Side-chain changes in a minibinder directed at a DUF7344 domain-containing protein

The target is a protein containing DUF7344, a domain of unknown function. Its binding site is largely helical, with exposed hydrophobic side chains bordered by polar and charged ones. All structures and outcomes here are computational predictions of binding, not measurements.

Target sequence: MQYLVWRVGHAETPIERDPLAAALAAWYRDELGKESADEHQMAVMLHHVLLPKLEDADLIDRTPAGISPTQLTEQVVPVLRGRFDGGSYDRNDGGTS

Starting binder, 65 residues: SIEVRRVAKEVHKKAKEIRKNWPDPFEASVPANLLEDFLFLIERVESEDVRQRLIKMAKKYMKEL

Computed backbone of the complex, before any changes:
């Protein structure tokens, strides 16, 4: 869920479900070391479990254009920043010794 | 807080039950991780209003799952 909310909160436009499921599967494979993360099974669980619960919690909004952030999304994204920033992802400290 | 500590115990218990009782371990991990991720946010948000909203939803989902 955390990565999903992070992606939705930083998207410039609403995200469609299938691209989101693909991104989640890739993140799960890369971050958690699961070599055989199942994109289809992730898409099924996204559709039937994650999205309904997150929408009900007001952590996402489902619109005709796709999945969009809410005010609550914006309130929780700062908490996630350290987790998905890689600790130094946004630092422009490169090149100095 | 005492309330957040109680919620944490409830979330961990329910996540363990889900991982034990759901027939497919991968499918069990989705709702179990959902609850644990709500707890992650509950423990770290600065706004008490947001924390209480997240606690309410986590309790609801522990009953539904």
């Amino acid at each position: 869920m955390q990565y999903l909310v992070w992606r939705v909160g930083h998207a410039e436009t609403p995200i469609e479900r299938d691209p989101l499921a693909a991104a989640l599967a890739a993140w799960y494979r890369d971050e958690l070391g699961k070599e055989s993360a199942d994109e289809h099974q992730m898409a099924v669980m996204l559709h039937h479990v994650l999205l309904p619960k997150l929408e009900d919690a007001d952590l996402i909004d489902r619109t005709p254009a796709g999945i969009s952030p809410t005010q609550l999304t914006e309130q929780v994204v700062p908490v996630l920043r350290g987790r998905f920033d890689g600790g130094s992802y946004d630092r422009n400290d490169g090149g100095t010794s | 807080s005492i309330e957040v500590r109680r919620v944490a115990k409830e979330v961990h218990k329910k996540a363990k039950e889900i991982r034990k009782n759901w027939p497919d371990p991968f499918e069990a991990s989705v709702p179990a991780n959902l609850l644990e991720d709500f707890l992650f946010l509950i423990e770290r948000v600065e706004s008490e209003d947001v924390r209480q909203r997240l606690i309410k939803m986590a309790k609801k989902y522990m009953k539904e799952l």

The binder meets the site mainly through its second and third helices. The second runs from target Y28 and M42, past L50 and M1, to V79 and L80, while the third lies against target K53, D56, A57 and L72. Each candidate is built on the current lead, initially the starting binder, and compared with it.

1. F26->H/V30->W changes two residues of the binder's second helix: F26 rests against target Y28, Q41 and M42, and V30 against M45 and L50. The candidate underperforms in silico. H26 finds no stable partner, W30 reaches only target M45, and binder D24 and D37 each lose a hydrogen bond. Polar histidine and bulky tryptophan may both suit this patch poorly, but their effects cannot be separated.

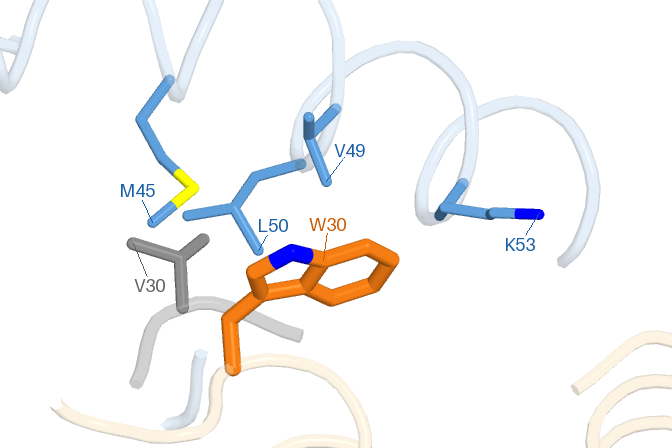
V30->W beside target M45, V49, L50 and K53, with the old side chain in gray, the new one in orange and target residues in blue. Dashes in these pictures mark polar contacts in a single prediction; the discussion ignores those that don't recur across predictions.

2. Y61->F/L65->F alters the binder's C-terminal end, where Y61 lies against target K53 and A57 and hydrogen-bonds to their backbone, while L65 only grazes K53. The pair is predicted to be helpful, and this candidate becomes the current lead. F61 contacts target K53, D56 and A57 without those bonds, and F65 settles on V49 and K53. Added nonpolar contact plausibly outweighs the lost hydroxyl, though neither change is tested alone.

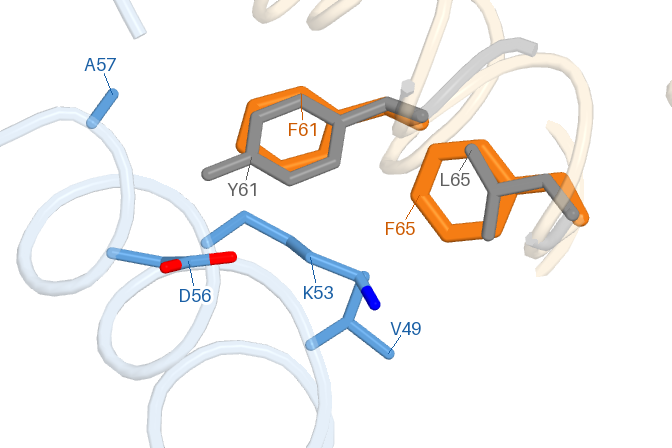
Y61->F/L65->F with target V49, K53, D56 and A57.

3. F40->Y adds a hydroxyl to a second-helix ring that touches target Q2, V79 and L80. The change is predicted to be harmless but brings no gain, and it is not kept. Y40 has the same partners and forms no hydrogen bond to the target, suggesting that the hydroxyl is simply accommodated.

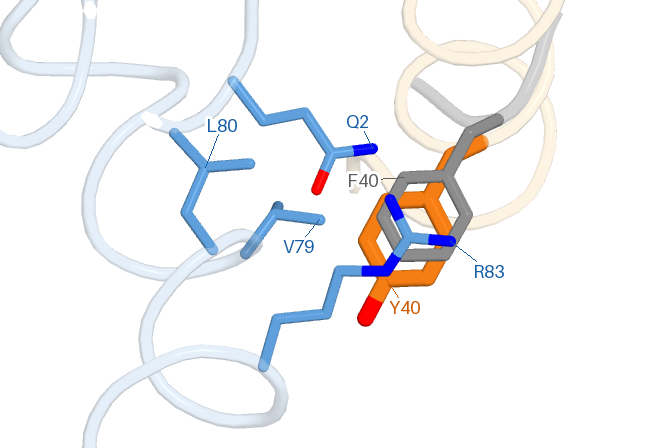
F40->Y with target Q2, V79, L80 and R83.

4. D37->I/L41->V affects the same helix. Binder D37 hydrogen-bonds to the backbone of target M1 and Q2 and to the Q2 side chain, while L41 contacts target V76, V79 and L80. The candidate scores below the current lead. V41 retains its partners, whereas I37 touches M1 and Q2 without bonding to them. Removing the carboxylate is a likely cost, and the shorter valine may contribute.

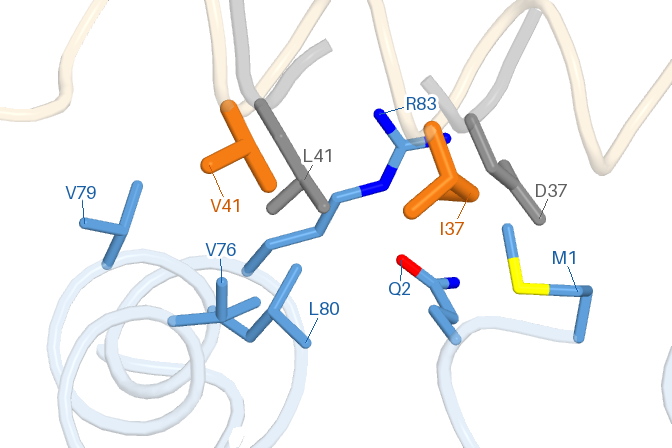
D37->I/L41->V with target M1, Q2, V76, V79, L80 and R83.

5. P31->A replaces a proline in the binder's second helix that only brushes target M45. The candidate outperforms in silico and takes over as the current lead. A31 is equally peripheral, but binder V30 gains target Y28 and L50, and F38 gains L54, although F61 loses D56. The benefit therefore looks indirect: alanine restores a backbone NH and favors a helix, which may seat its neighbors better.

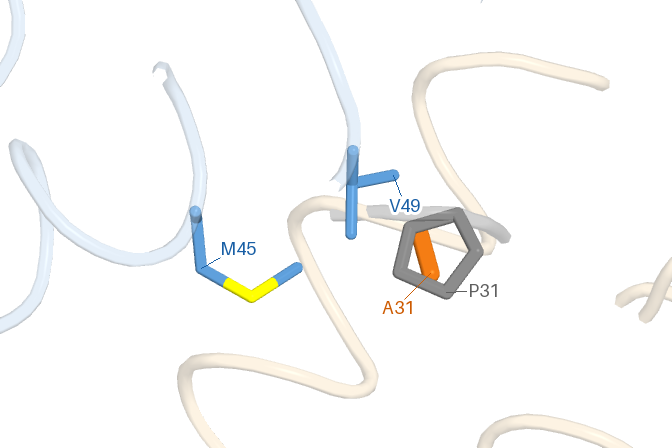
P31->A with target M45 and V49.

6. L34->Y/D37->H changes the second-helix leucine lying among target M1, L50 and K53, together with the aspartate bonded to M1 and Q2. The combination is predicted to destabilize the complex severely. Y34 adds target L54 to its contacts while binder F38 loses it, and H37 makes none of the aspartate's hydrogen bonds. Crowding by tyrosine, loss of the carboxylate, or both could be responsible.

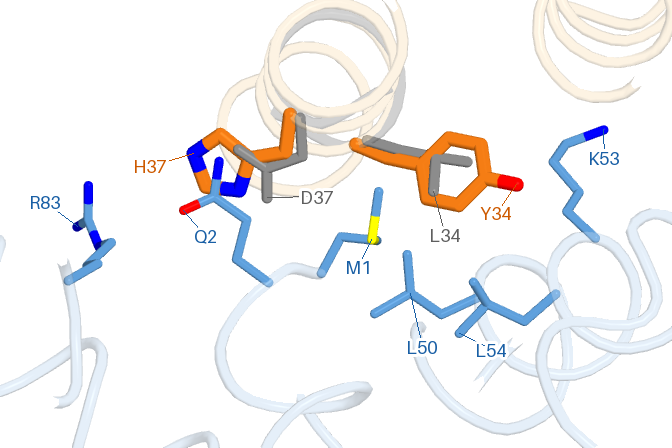
L34->Y/D37->H with target M1, Q2, L50, K53, L54 and R83.

7. R44->V/M57->V shortens two binder side chains: R44, which contacts target V79 from the second helix, and M57, which contacts target D56 and A57 from the third. The candidate scores far below the current lead. Both valines keep these partners, but contacts shift elsewhere, with binder F38 losing target L54 and L59 and F40 losing L80. Short, beta-branched residues favor helices less and may disturb how the binder sits.

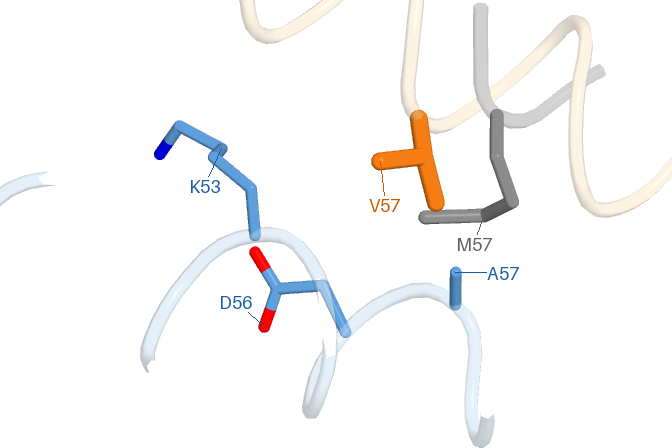
M57->V with target K53, D56 and A57.

8. F38->Y adds a hydroxyl to the second-helix ring enclosed by target M1, L54, A57 and L59. The change is predicted to be very harmful. Y38 hydrogen-bonds to the backbone of target K53 but loses L54 and L59, and binder F61 and F65 each give up a contact. The pocket appears too snug and nonpolar for a hydroxyl, even one that finds a partner.

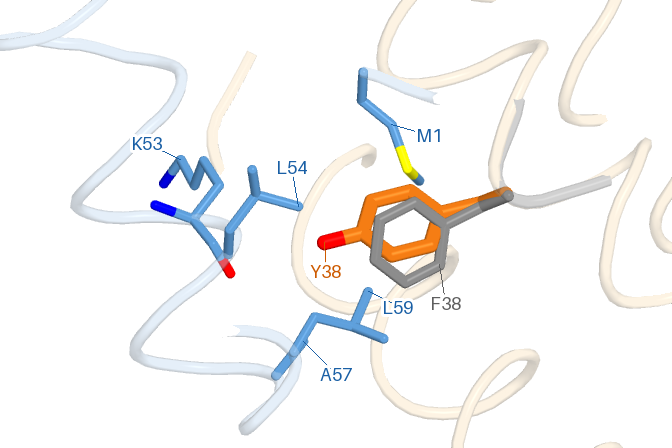
F38->Y with target M1, K53, L54, A57 and L59.

9. F26->M/V30->I keeps both binder positions hydrophobic. In the current lead, F26 touches target Y28, A37, Q41 and M42, and V30 touches Y28, M45 and L50. This candidate underperforms badly in silico. Neither new residue reaches target Y28, I30 retains only M45, and the bond from binder D24 to target Q41 disappears. Shape seems to matter here beyond hydrophobicity, although either change could dominate.

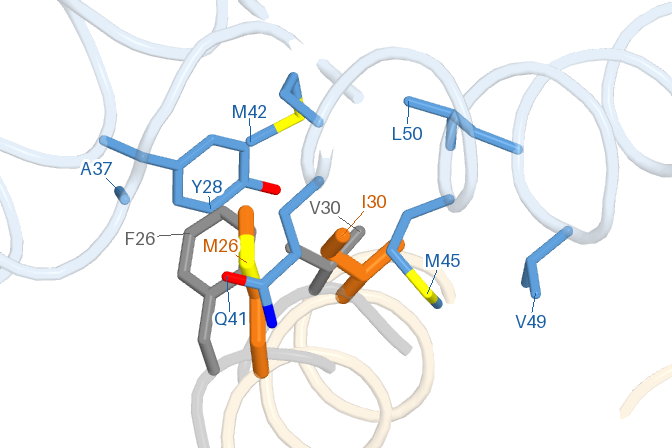
F26->M/V30->I with target Y28, A37, Q41, M42, M45, V49 and L50.

10. E64->G removes a third-helix side chain that forms a salt bridge with target K53 while lying near the like-charged D56. The change is predicted to destabilize the complex. G64 has no persistent contact with the target. The salt bridge is probably worth more than any repulsion from D56, and glycine may also fray the end of the helix.

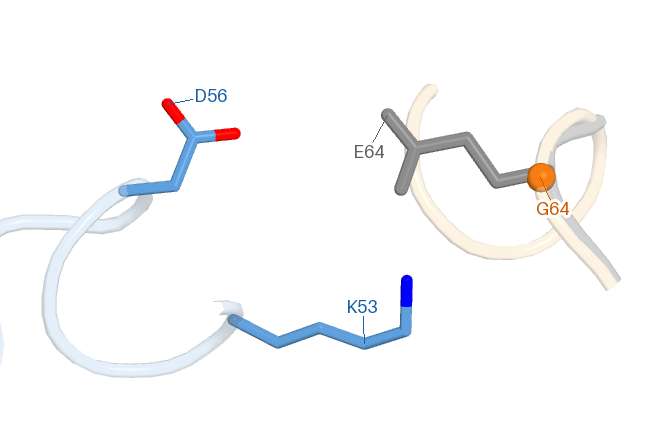
E64->G with target K53 and D56.

11. F26->K/S29->A replaces the binder ring lying against target Y28, A37, Q41 and M42, along with a nearby serine that hydrogen-bonds to target K34. The result scores well below the current lead. K26 forms a salt bridge with target D38 but abandons Y28, A37 and M42, A29 has no lasting contact, and binder V30 loses Y28 and L50. An exposed ion pair apparently cannot repay the lost packing and hydrogen bond.

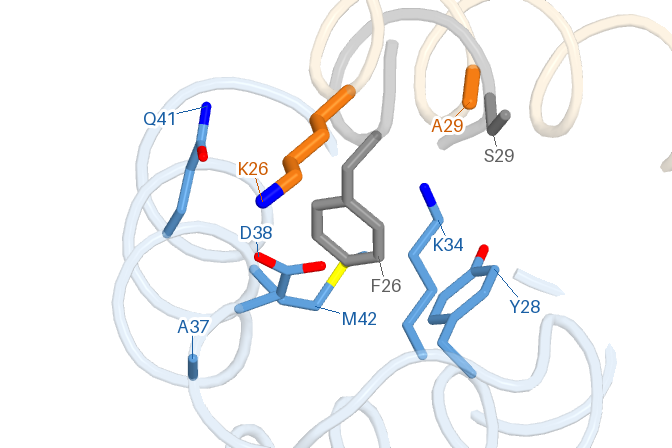
F26->K/S29->A with target Y28, K34, A37, D38, Q41 and M42.

12. E27->I substitutes a second-helix glutamate that lies along target Q41 and M45. The change is predicted to be strongly harmful. I27 keeps only M45, while binder D24 loses its bond to target Q41, F26 loses Y28 and L34 loses L50. A branched hydrophobe may shift this end of the helix where a flexible, polar side chain fits easily.

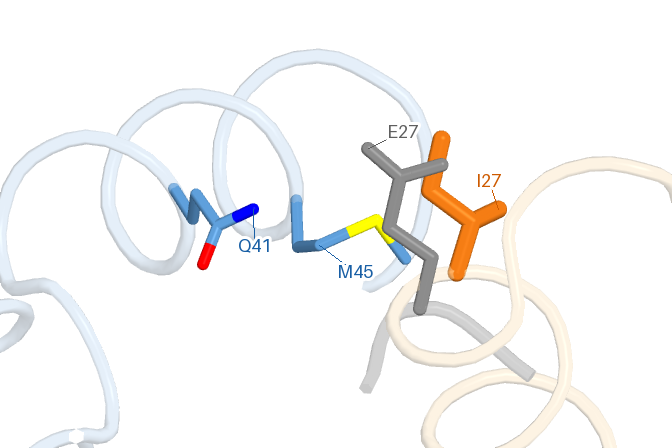
E27->I with target Q41 and M45.

13. S29->D puts a negative charge in place of the binder serine bonded to target K34. The candidate scores about level with the current lead and is not adopted. D29 turns the hydrogen bond into a salt bridge, presumably an even exchange at a position where water competes for both charges.

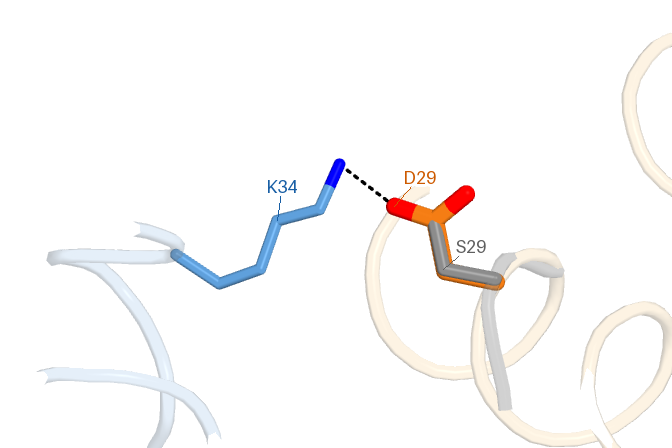
S29->D with target K34.

14. R44->M/E64->N removes two binder charges, the arginine against target V79 and the glutamate paired with target K53. The candidate underperforms in silico. M44 still contacts V79, but N64 hardly reaches K53. The lost salt bridge would agree with the glycine result in candidate 10, though a cost at position 44 cannot be excluded.

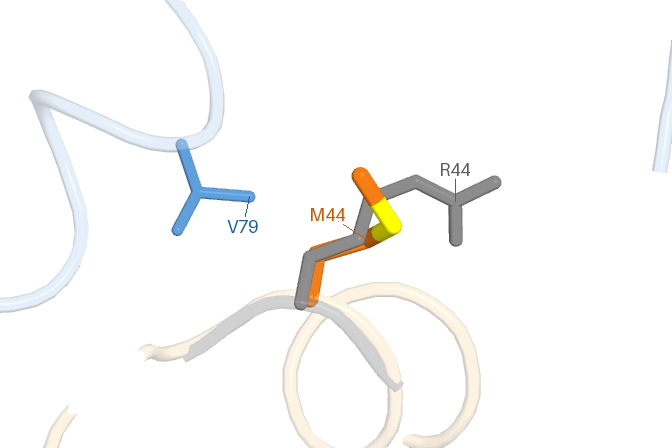
R44->M with target V79.

15. V45->T alters a binder loop residue that only skims target V76 and V79. The change is predicted to be neutral and is not carried forward. T45 lightly touches V79 alone, and so marginal a position probably has little reason to prefer a methyl to a hydroxyl.

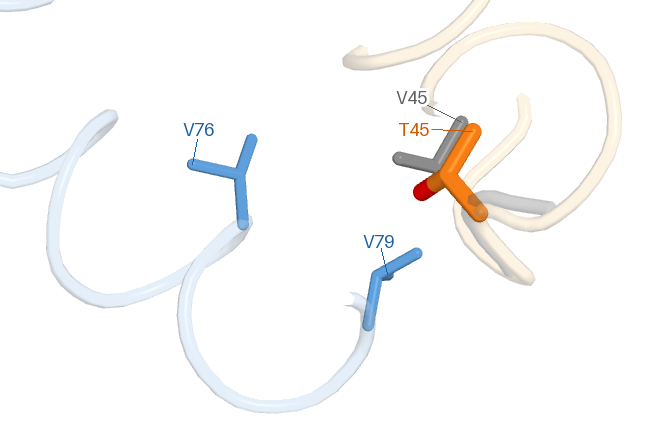
V45->T with target V76 and V79.

16. F40->Q removes the binder ring that contacts target Q2, V79 and L80. The candidate performs about equally in silico, so the current lead stays. Q40 gives up that packing and hydrogen-bonds to Q2. Binder D37 now bonds to Q2 through backbone rather than between side chains, and gains a salt bridge with target R83. These polar contacts may compensate for the ring.

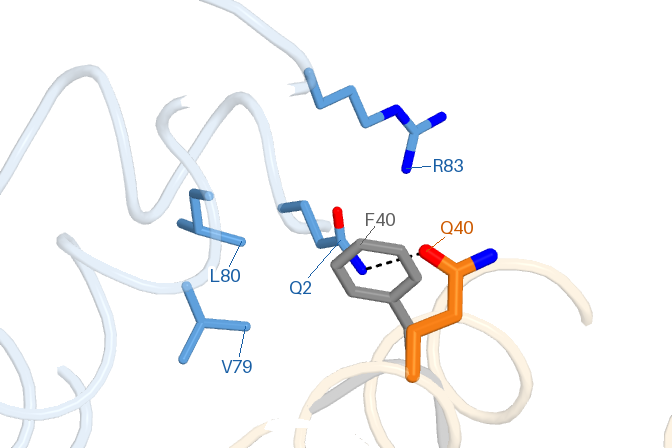
F40->Q with target Q2, V79, L80 and R83.

17. K60->R/E64->W changes two third-helix residues that form salt bridges, K60 with target D56 and E64 with target K53. The pair is predicted to destabilize the complex greatly. R60 scarcely meets D56, and W64 lies on K53, which binder F65 no longer touches. Losing both ion pairs is a plausible cause, perhaps compounded by tryptophan displacing F65.

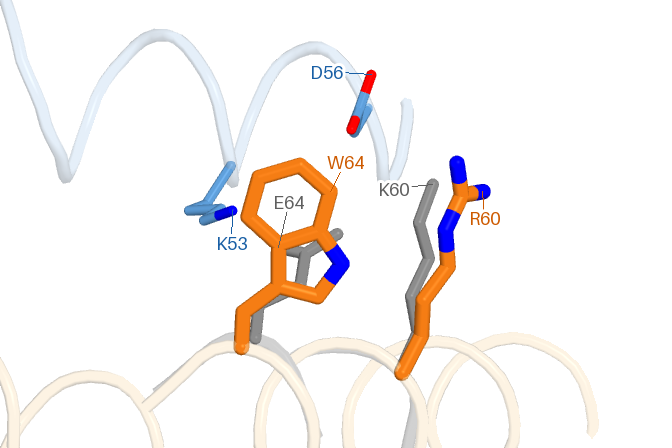
K60->R/E64->W with target K53 and D56.

18. D37->Q exchanges the binder aspartate bonded to target M1 and Q2 for a longer, neutral amide. The candidate scores far below the current lead. Q37 preserves the packing and the bonds to the target backbone, but not the bond to the Q2 side chain. Since candidate 16 tolerates losing that bond, aspartate's charge or compact shape is probably what counts, consistent with the isoleucine and histidine variants.

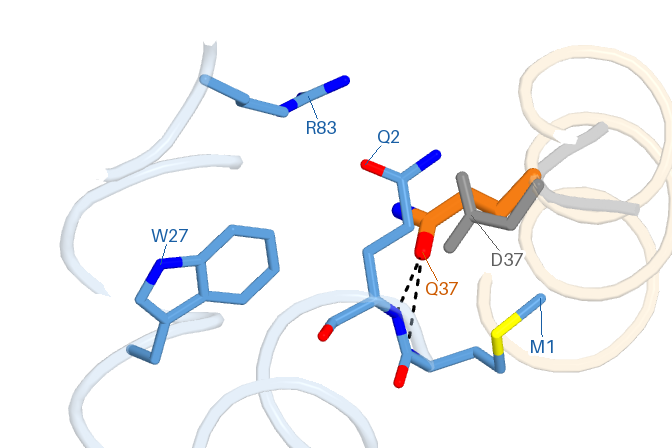
D37->Q with target M1, Q2, W27 and R83.

The best design overall is candidate 5, which carries P31->A/Y61->F/L65->F. It scores far above the starting binder, and its interface is predicted with confidence.

Final binder: SIEVRRVAKEVHKKAKEIRKNWPDPFEASVAANLLEDFLFLIERVESEDVRQRLIKMAKKFMKEF

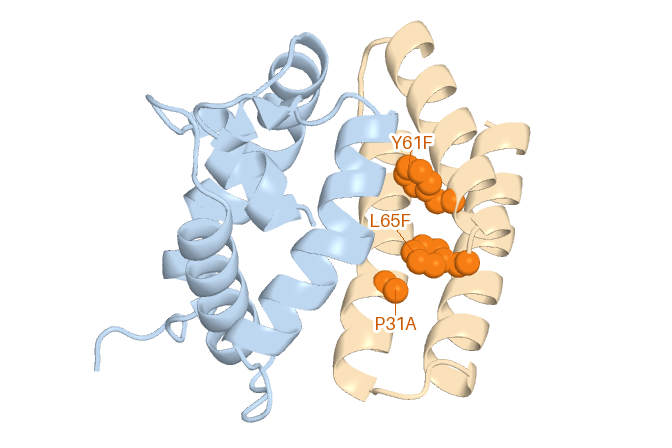
The final complex, with the target in pale blue, the binder in pale orange and side chains that differ from the start as orange spheres.

For this target, the predictions favor closely fitted hydrophobes along the binder's second helix. The clearest case is phenylalanine at 38, in the pocket of target M1, L54, A57 and L59. Paired changes also support binder F26 and V30 near target Y28, M42 and M45, and more tentatively L34, L41 and M57. Alanine is preferred to proline at binder position 31, and phenylalanines at 61 and 65 are favored as a pair against target V49, K53 and A57.

Among polar binder residues, the predictions favor aspartate at 37 beside target M1 and Q2, glutamate at 27 along Q41 and M45, and glutamate at 64 opposite K53, probably with lysine at 60 opposite D56. There is latitude at binder positions 29 (serine or aspartate), 40 (phenylalanine, tyrosine or glutamine) and 45 (valine or threonine). They argue against a hydroxyl at 38, a branched hydrophobe at 27 and neutral replacements at 37 or 64, and, less directly, against losing the ring at 26 or adding bulk at 30.